# Mutating a minibinder against a helix-turn-helix protein

The target is a helix-turn-helix domain-containing protein from the Rhizobium/Agrobacterium group, possibly a single domain of it.

Target sequence: MEHPIAKYRREKNLTQDAFGQLVGATKGMVSKWEAGRILPRPQFIEQIEDATRNAISASDLIRVFNQHNRSLEVVQ

Starting 94-residue minibinder: SKRRKIRILIIQLKYWAKEEEEQEEEEEEEEEEEEQEEQETDEQLSQRARRVLRRSRRYIRRLQNNPNITRYRRLYLQVIIRQYNLLRRLISSQ

This is the structural model for those sequences.
């Protein structure tokens, strides 16, 4: 499943660096968010919603984070 | 592995709690992470996890006691609590 940020970047032809500049984040931060391991801090979620005009919502980001991290709930 | 899950949860909880911490503490945490991860014993990892849980609990309580919490902070709080409980369970299930 493609991360909402990666999908948005691809559709708008933006690099990770360019997307980061829109929301006040570094390329490295954007890379970590897209990997699904880290949920953006509240300030960045707000900036992402504003910069994308809600094409990416807090609920979208949380849903993908939860899906990506589901394996943490399995003890084997 | 259990160690890998503990490390992932520590990274997540530290990342989220940094918004509530001083710049100085953030820099110290980054240096510590770089120096320790490859040579940590299970005891050291568990001790680091307990420290992170204590900080995260304070953050969670602060948000829970805030009557004006916004919609995205409420959803965010749910995620933090889930990850907090997962880490607690992992270090308690020895």
């Amino acid at each position: 499943m493609e991360h909402p940020i990666a999908k948005y970047r691809r559709e708008k032809n933006l690099t990770q660096d360019a997307f980061g500049q829109l929301v006040g984040a570094t390329k490295g931060m954007v890379s970590k968010w897209e990997a699904g391991r880290i949920l953006p801090r509240p300030q960045f979620i707000e900036q992402i919603e504003d910069a994308t005009r809600n094409a990416i919502s807090a609920s979208d980001l949380i849903r993908v984070f939860n899906q990506h991290n589901r394996s943490l709930e399995v003890v084997q | 592995s259990k160690r890998r899950k503990i490390r992932i949860l520590i990274i997540q909880l530290k990342y989220w709690a940094k918004e509530e911490e001083e710049q100085e503490e953030e820099e110290e945490e980054e240096e510590e992470e770089e120096e320790q991860e490859e040579q940590e014993t299970d005891e050291q990892l568990s001790q680091r996890a307990r420290r992170v849980l204590r900080r995260s609990r304070r953050y969670i309580r602060r948000l829970q006691n805030n009557p004006n919490i916004t919609r995205y902070r409420r959803l965010y709080l749910q995620v933090i609590i889930r990850q907090y409980n997962l880490l607690r369970r992992l270090i308690s299930s020895q």

The site includes the target's R37–R41 loop, the helix beginning at P42, and a stretch from I62 to V74. The binder initially meets it with helices 1 and 4. All structures and binding effects here are computed, and none is measured in a laboratory.

Each mutant of the binder is built from and compared with the current lead, the best design so far.

## I8R

In helix 1, I8 rests against target R37 and L72. Arginine is predicted to be neutral and is not kept. It retains both contacts and hydrogen-bonds to target N69 and the H68 backbone, but repulsion from the nearby R37 may cancel that gain.

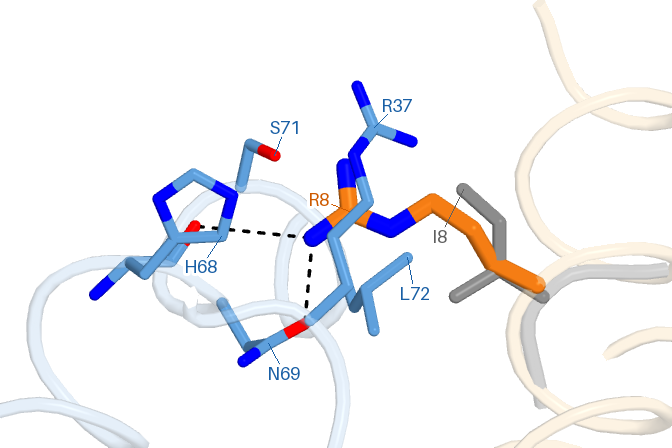
I8R, with the old side chain in gray, the new in orange, and target residues including R37, H68, N69 and L72 in blue. Throughout, dashed lines are the polar contacts of just the one model drawn; the text goes by what most predictions agree on, which may be fewer bonds.

## Y15K

Y15 lies along target I38, P40 and R41, hydrogen-bonding to W33 and, through its backbone, to R41. With lysine, computed binding hardly moves, so tyrosine stays. K15 touches only I38, but binder Y72 gains contacts with target I45 and E49, which may compensate.

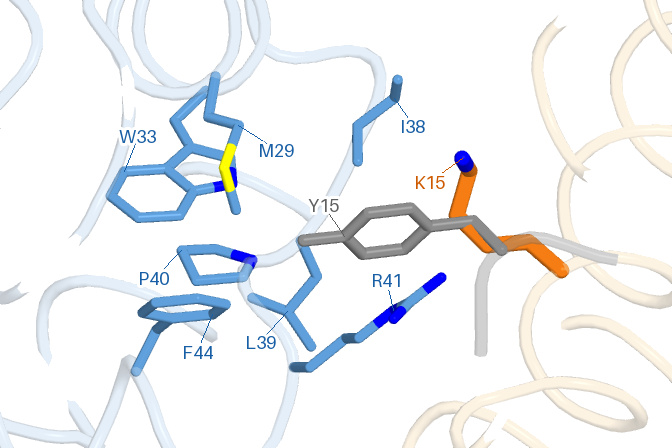
Y15K beside target W33, I38, P40 and R41.

## E27L/Y76V/L86I

E27 in helix 2 has no stable partner. In helix 4, Y76 touches target L39, R41 and P42, and L86 touches E73. The combination is predicted to boost binding and becomes the current lead.

L27 reaches target K32, V76 keeps only P42, and I86 adds L72. Binder Y72 gains target I45 and E49, while Y15 trades its bond to W33 for one to the L39 backbone. Leucine may suit the hydrocarbon stem of K32, and the smaller valine may let helix 4 settle, but no single mutation can be credited.

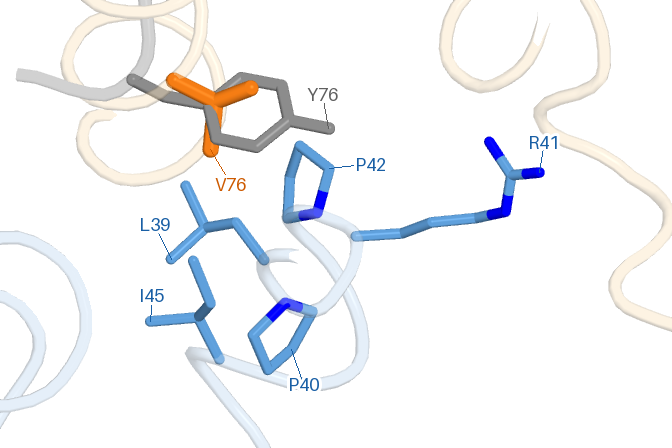
Y76V beside target L39, R41 and P42.

## Y15F/L75I/I86K

Y15 bonds to the target's L39 backbone, L75 grazes target A58 and I62, and I86 meets L72 and E73. The predicted effect is negative, and the mutant is dropped.

F15 keeps I38 and R41 but has no hydroxyl for the L39 bond, I75 contacts I62, and K86 holds only L72. Binder K5 also loses its bond to target V74. Since position 15 earlier tolerates lysine, the charge at 86 is a plausible cause, though it is not isolated.

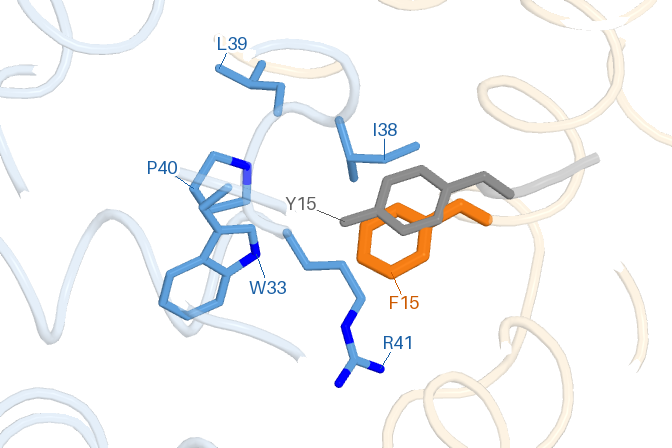
Y15F beside target I38, L39 and R41.

## I86E

I86 sits against target L72 and E73. With glutamate here, computed binding goes down sharply, and isoleucine is retained. No reliable bound structure emerges, but replacing a hydrophobic contact with a negative charge next to the acidic E73 is a likely cause.

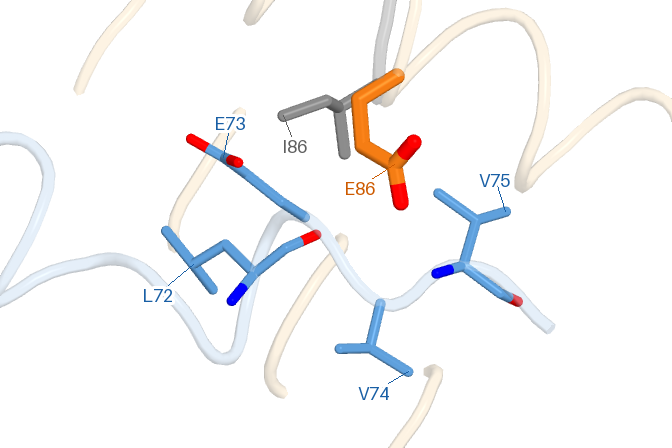
I86E laid onto the earlier design's pose, near target L72, E73 and V75.

## L27E/V76R

L27 touches target K32, and V76 touches P42. This pair is predicted to diminish binding greatly and is discarded.

E27 loses K32, R76 shifts to target L39, and binder Y72 and Y15 lose their respective hydrogen bonds to target E49 and L39. A long cation may fit poorly near target R41, though removing the leucine could also contribute.

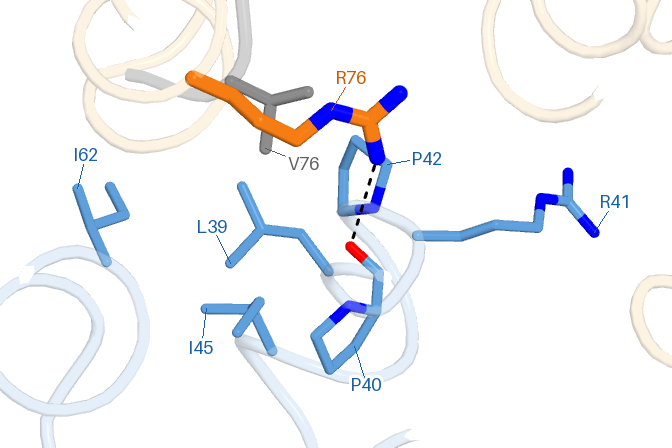
V76R among target L39, R41, P42 and I62.

## Y72R/L75F/R82P

Y72 spans target P42, I45, E46 and E49, L75 skims A58 and I62, and R82 forms a salt bridge with target E73. The predicted effect is strongly negative, so none of these mutations is kept.

The modelled complex is too uncertain to show contacts. Proline may break helix 4, arginine gives up a well-seated ring, and phenylalanine may crowd the surface; their shares cannot be separated.

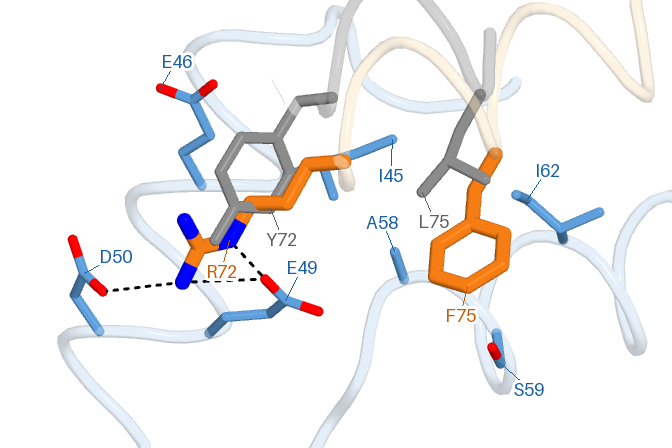
Y72R and L75F near target I45, E49, A58 and I62.

## V79F

V79 nestles among target L39, I62 and F65. Phenylalanine is predicted to be highly deleterious and is rejected. The mutant cannot be placed with confidence, but the ring is probably too large: a hydrophobic patch needs the appropriate size as well as matching chemistry.

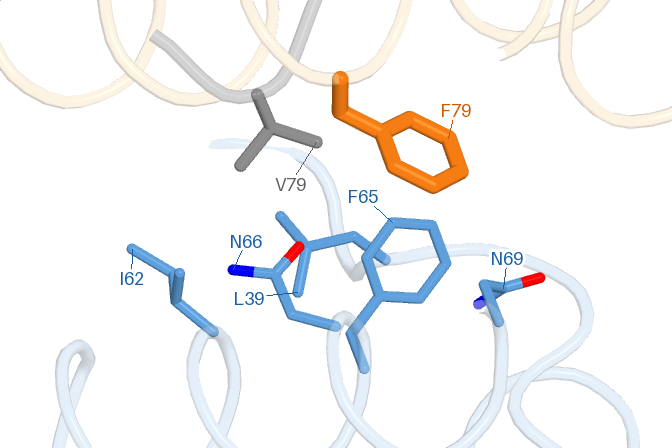
V79F facing target L39, I62 and F65.

## E24K/R73K

E24 brushes target G28 and K32, while R73 leans on P42. Computed binding stays about level, and the current lead stands. K24 has no lasting contact and K73 still meets P42, suggesting that lysine's stem can stand in for arginine's.

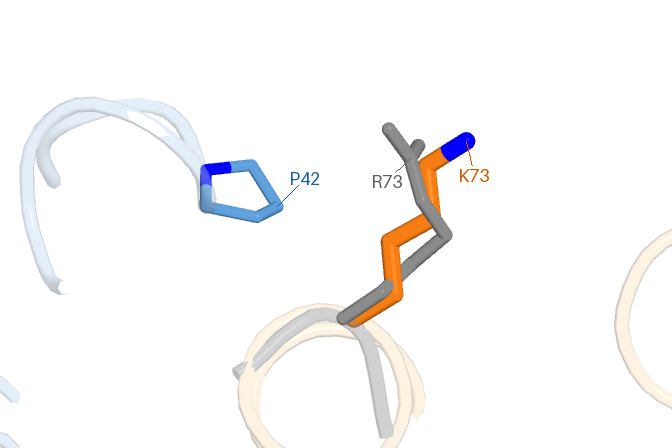
R73K next to target P42.

## R82S

R82 pairs with the opposite charge of target E73. Serine is predicted to be neutral and is not adopted. It scarcely reaches E73, so the salt bridge seems to add little, as is common where water competes for the charges.

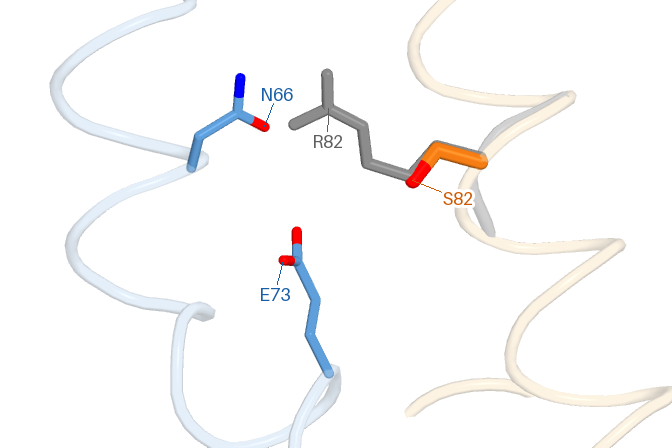
R82S near target N66 and E73.

## I86L

This mutation restores the starting leucine where I86 contacts target L72 and E73. The predicted effect is negligible, and I86 stays. Leucine touches only E73, yet either hydrophobic isomer appears adequate. The gain from E27L/Y76V/L86I therefore probably owes more to position 27, position 76 or both.

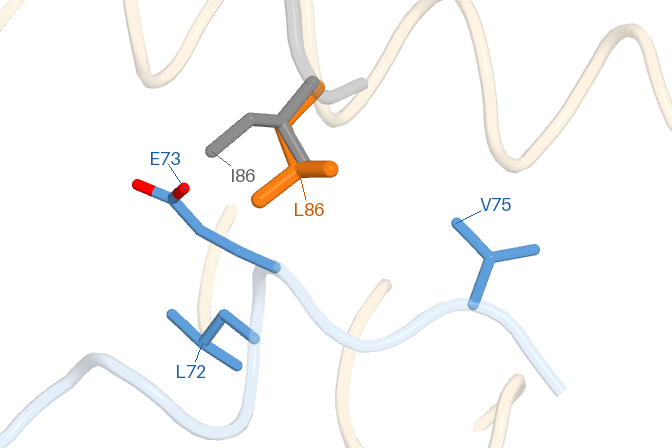
I86L beside target L72, E73 and V75.

## Q12L/E19G

Q12 hydrogen-bonds to target N69, and loop residue E19 is marginally in contact with R41. Computed binding is essentially unchanged, so neither mutation is carried forward. L12 meets target I38 and F65, perhaps replacing a polar bond with packing of similar worth, while G19 remains peripheral.

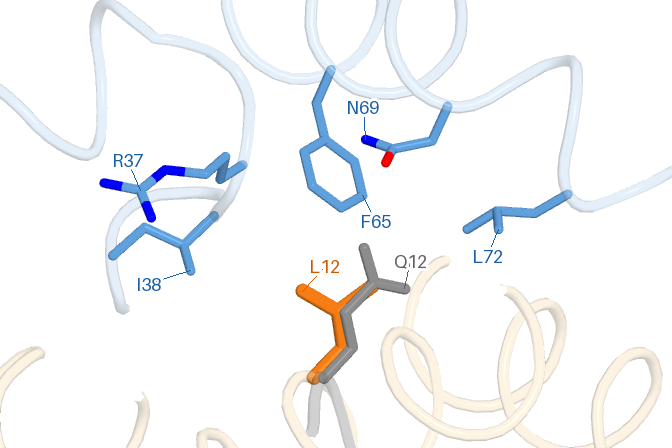
Q12L among target I38, F65 and N69.

## K18L/E24Q

K18 bonds through its backbone to target R41, and E24 lies at the edge of G28 and K32. The pair is predicted to be neutral, leaving the current lead in place. L18 only grazes R41 and Q24 has no steady partner, so the original contacts appear dispensable.

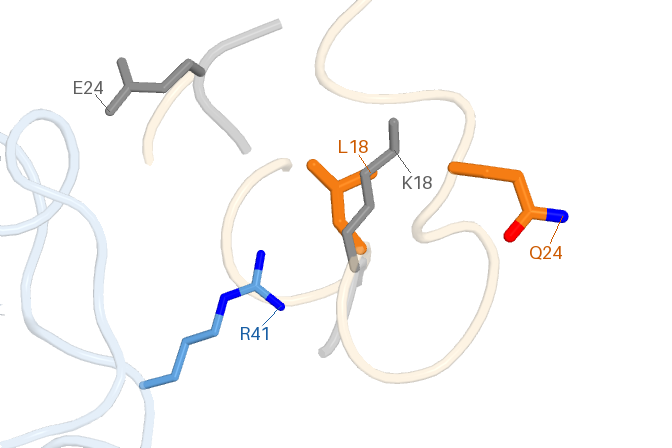
K18L and E24Q with target R41, the old binder laid onto the new pose.

## V79I

Isoleucine adds one carbon to V79, which faces target L39, I62 and F65. Computed binding holds steady, and valine is kept. I79 contacts only I62. Taken with V79F, this suggests room for a little extra bulk, but no reward for it.

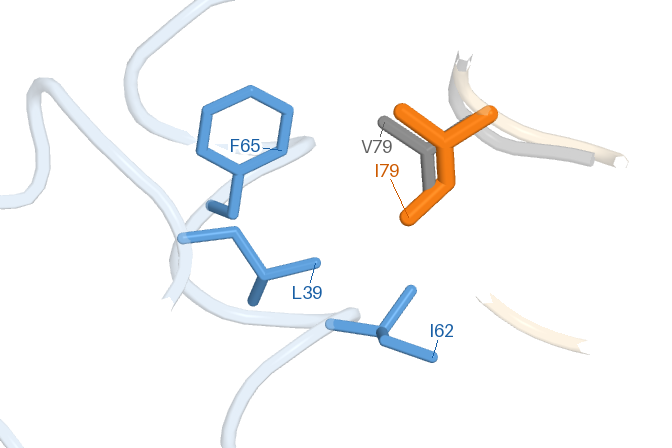
V79I facing target L39, I62 and F65.

## E30M/R73I

E30 in helix 2 makes no persistent target contact, and R73 lies against target P42. Computed binding goes up, and this mutant becomes the current lead.

M30 also lacks a partner, and I73 still touches P42. Binder E28 gains a salt bridge to target K32, while Y15 loses its bond to the L39 backbone. Isoleucine may suit the nonpolar proline ring, but the contacts do not clearly explain the gain or assign it to either mutation.

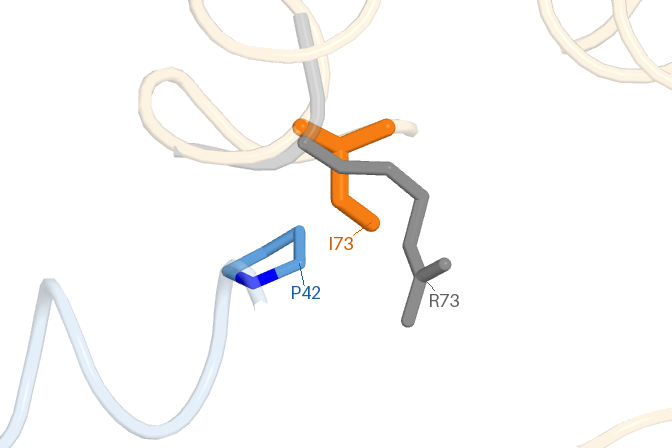
R73I next to target P42.

## I73Q

Glutamine replaces the I73 that rests on target P42. The predicted effect is neutral, and isoleucine remains. Q73 keeps the contact, as arginine and lysine do, which argues against hydrophobicity at 73 as the explanation for the preceding gain.

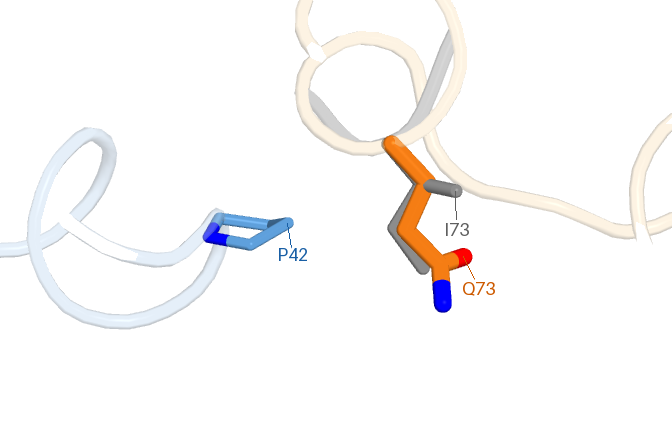
I73Q next to target P42.

## W16Q

In the current lead, W16 lies against target L39 and R41. Glutamine is predicted to be beneficial and is carried forward.

Q16 keeps R41 and hydrogen-bonds to the L39 backbone, as tryptophan does in the starting design. Binder Q12 regains target F65 and the R37 backbone, and V76 reaches L39, although binder E31 loses a salt bridge to R37. A slimmer polar side chain probably lets its neighbors fit the loop more closely.

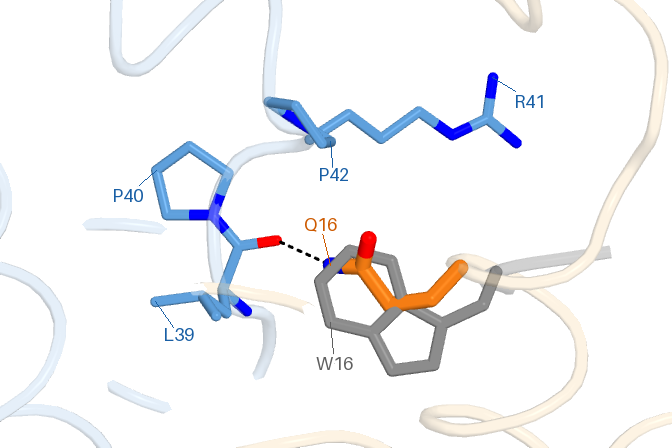
W16Q along target L39, P40, R41 and P42.

## Q44E

Q44 in helix 3 has no regular contact with the target. Glutamate leaves computed binding about the same and is not kept. E44 finds no partner either, and presumably lies too far away for its charge to matter.

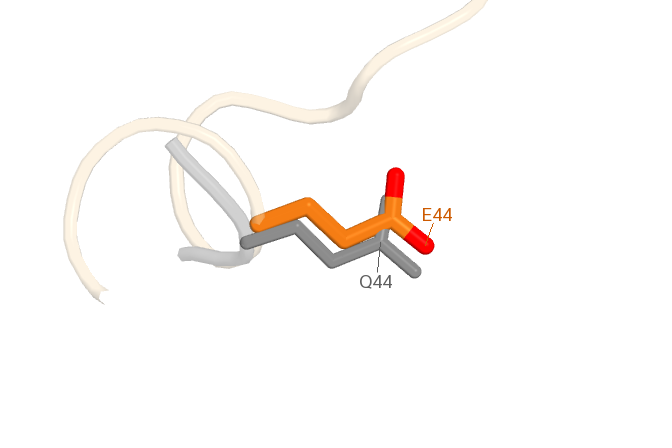
Q44E, with no target residue close enough to be drawn.

## The final design and what the target favors

The best design is the one produced by W16Q, and it carries W16Q/E27L/E30M/R73I/Y76V/L86I in all. Its predicted binding is far better than that of the start, and its interface is modelled with confidence.

Final sequence: SKRRKIRILIIQLKYQAKEEEEQEEELEEMEEEEEQEEQETDEQLSQRARRVLRRSRRYIRRLQNNPNITRYIRLVLQVIIRQYNILRRLISSQ

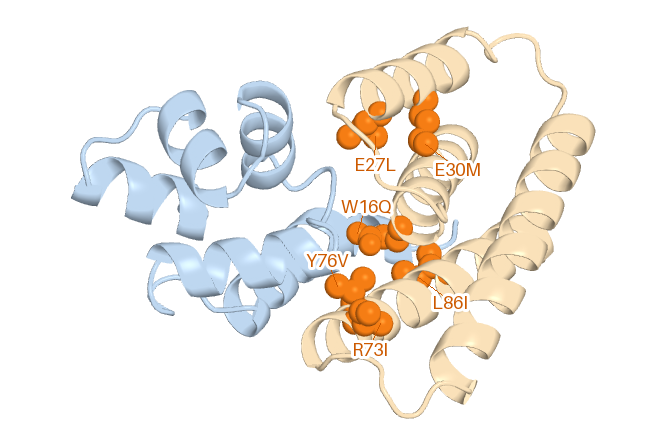
The final complex, with the target in pale blue, the binder in pale orange, and side chains that differ from the start as orange spheres.

The predictions favor compact hydrophobic side chains along binder helix 4. Valine at 76 meets target L39 and P42, valine or isoleucine at 79 faces the patch around target I62, and isoleucine or leucine at 86 lies by target E73. Binder Y72 covers the helix from target P42 to E49, although it is never mutated alone.

In helix 1, the favored design offers hydrogen bonds to the target's backbone: binder Q16 to L39, Q12 to R37, and K5 to S71 and V74. Glutamine at 16 has the clearest support, since positions 12 and 15 tolerate other chemistry. In helix 2, binder L27 and E28 meet target K32 with a nonpolar surface and an opposite charge. Position 73 accepts varied side chains, and 82 does not appear to need its salt bridge.

The predictions disfavor a large aromatic ring at 79 and an acid at 86. Arginine at 72 or 76, phenylalanine at 75, proline at 82, lysine at 86 and a return to glutamate at 27 also call for caution, though the evidence against them comes only from combined mutations.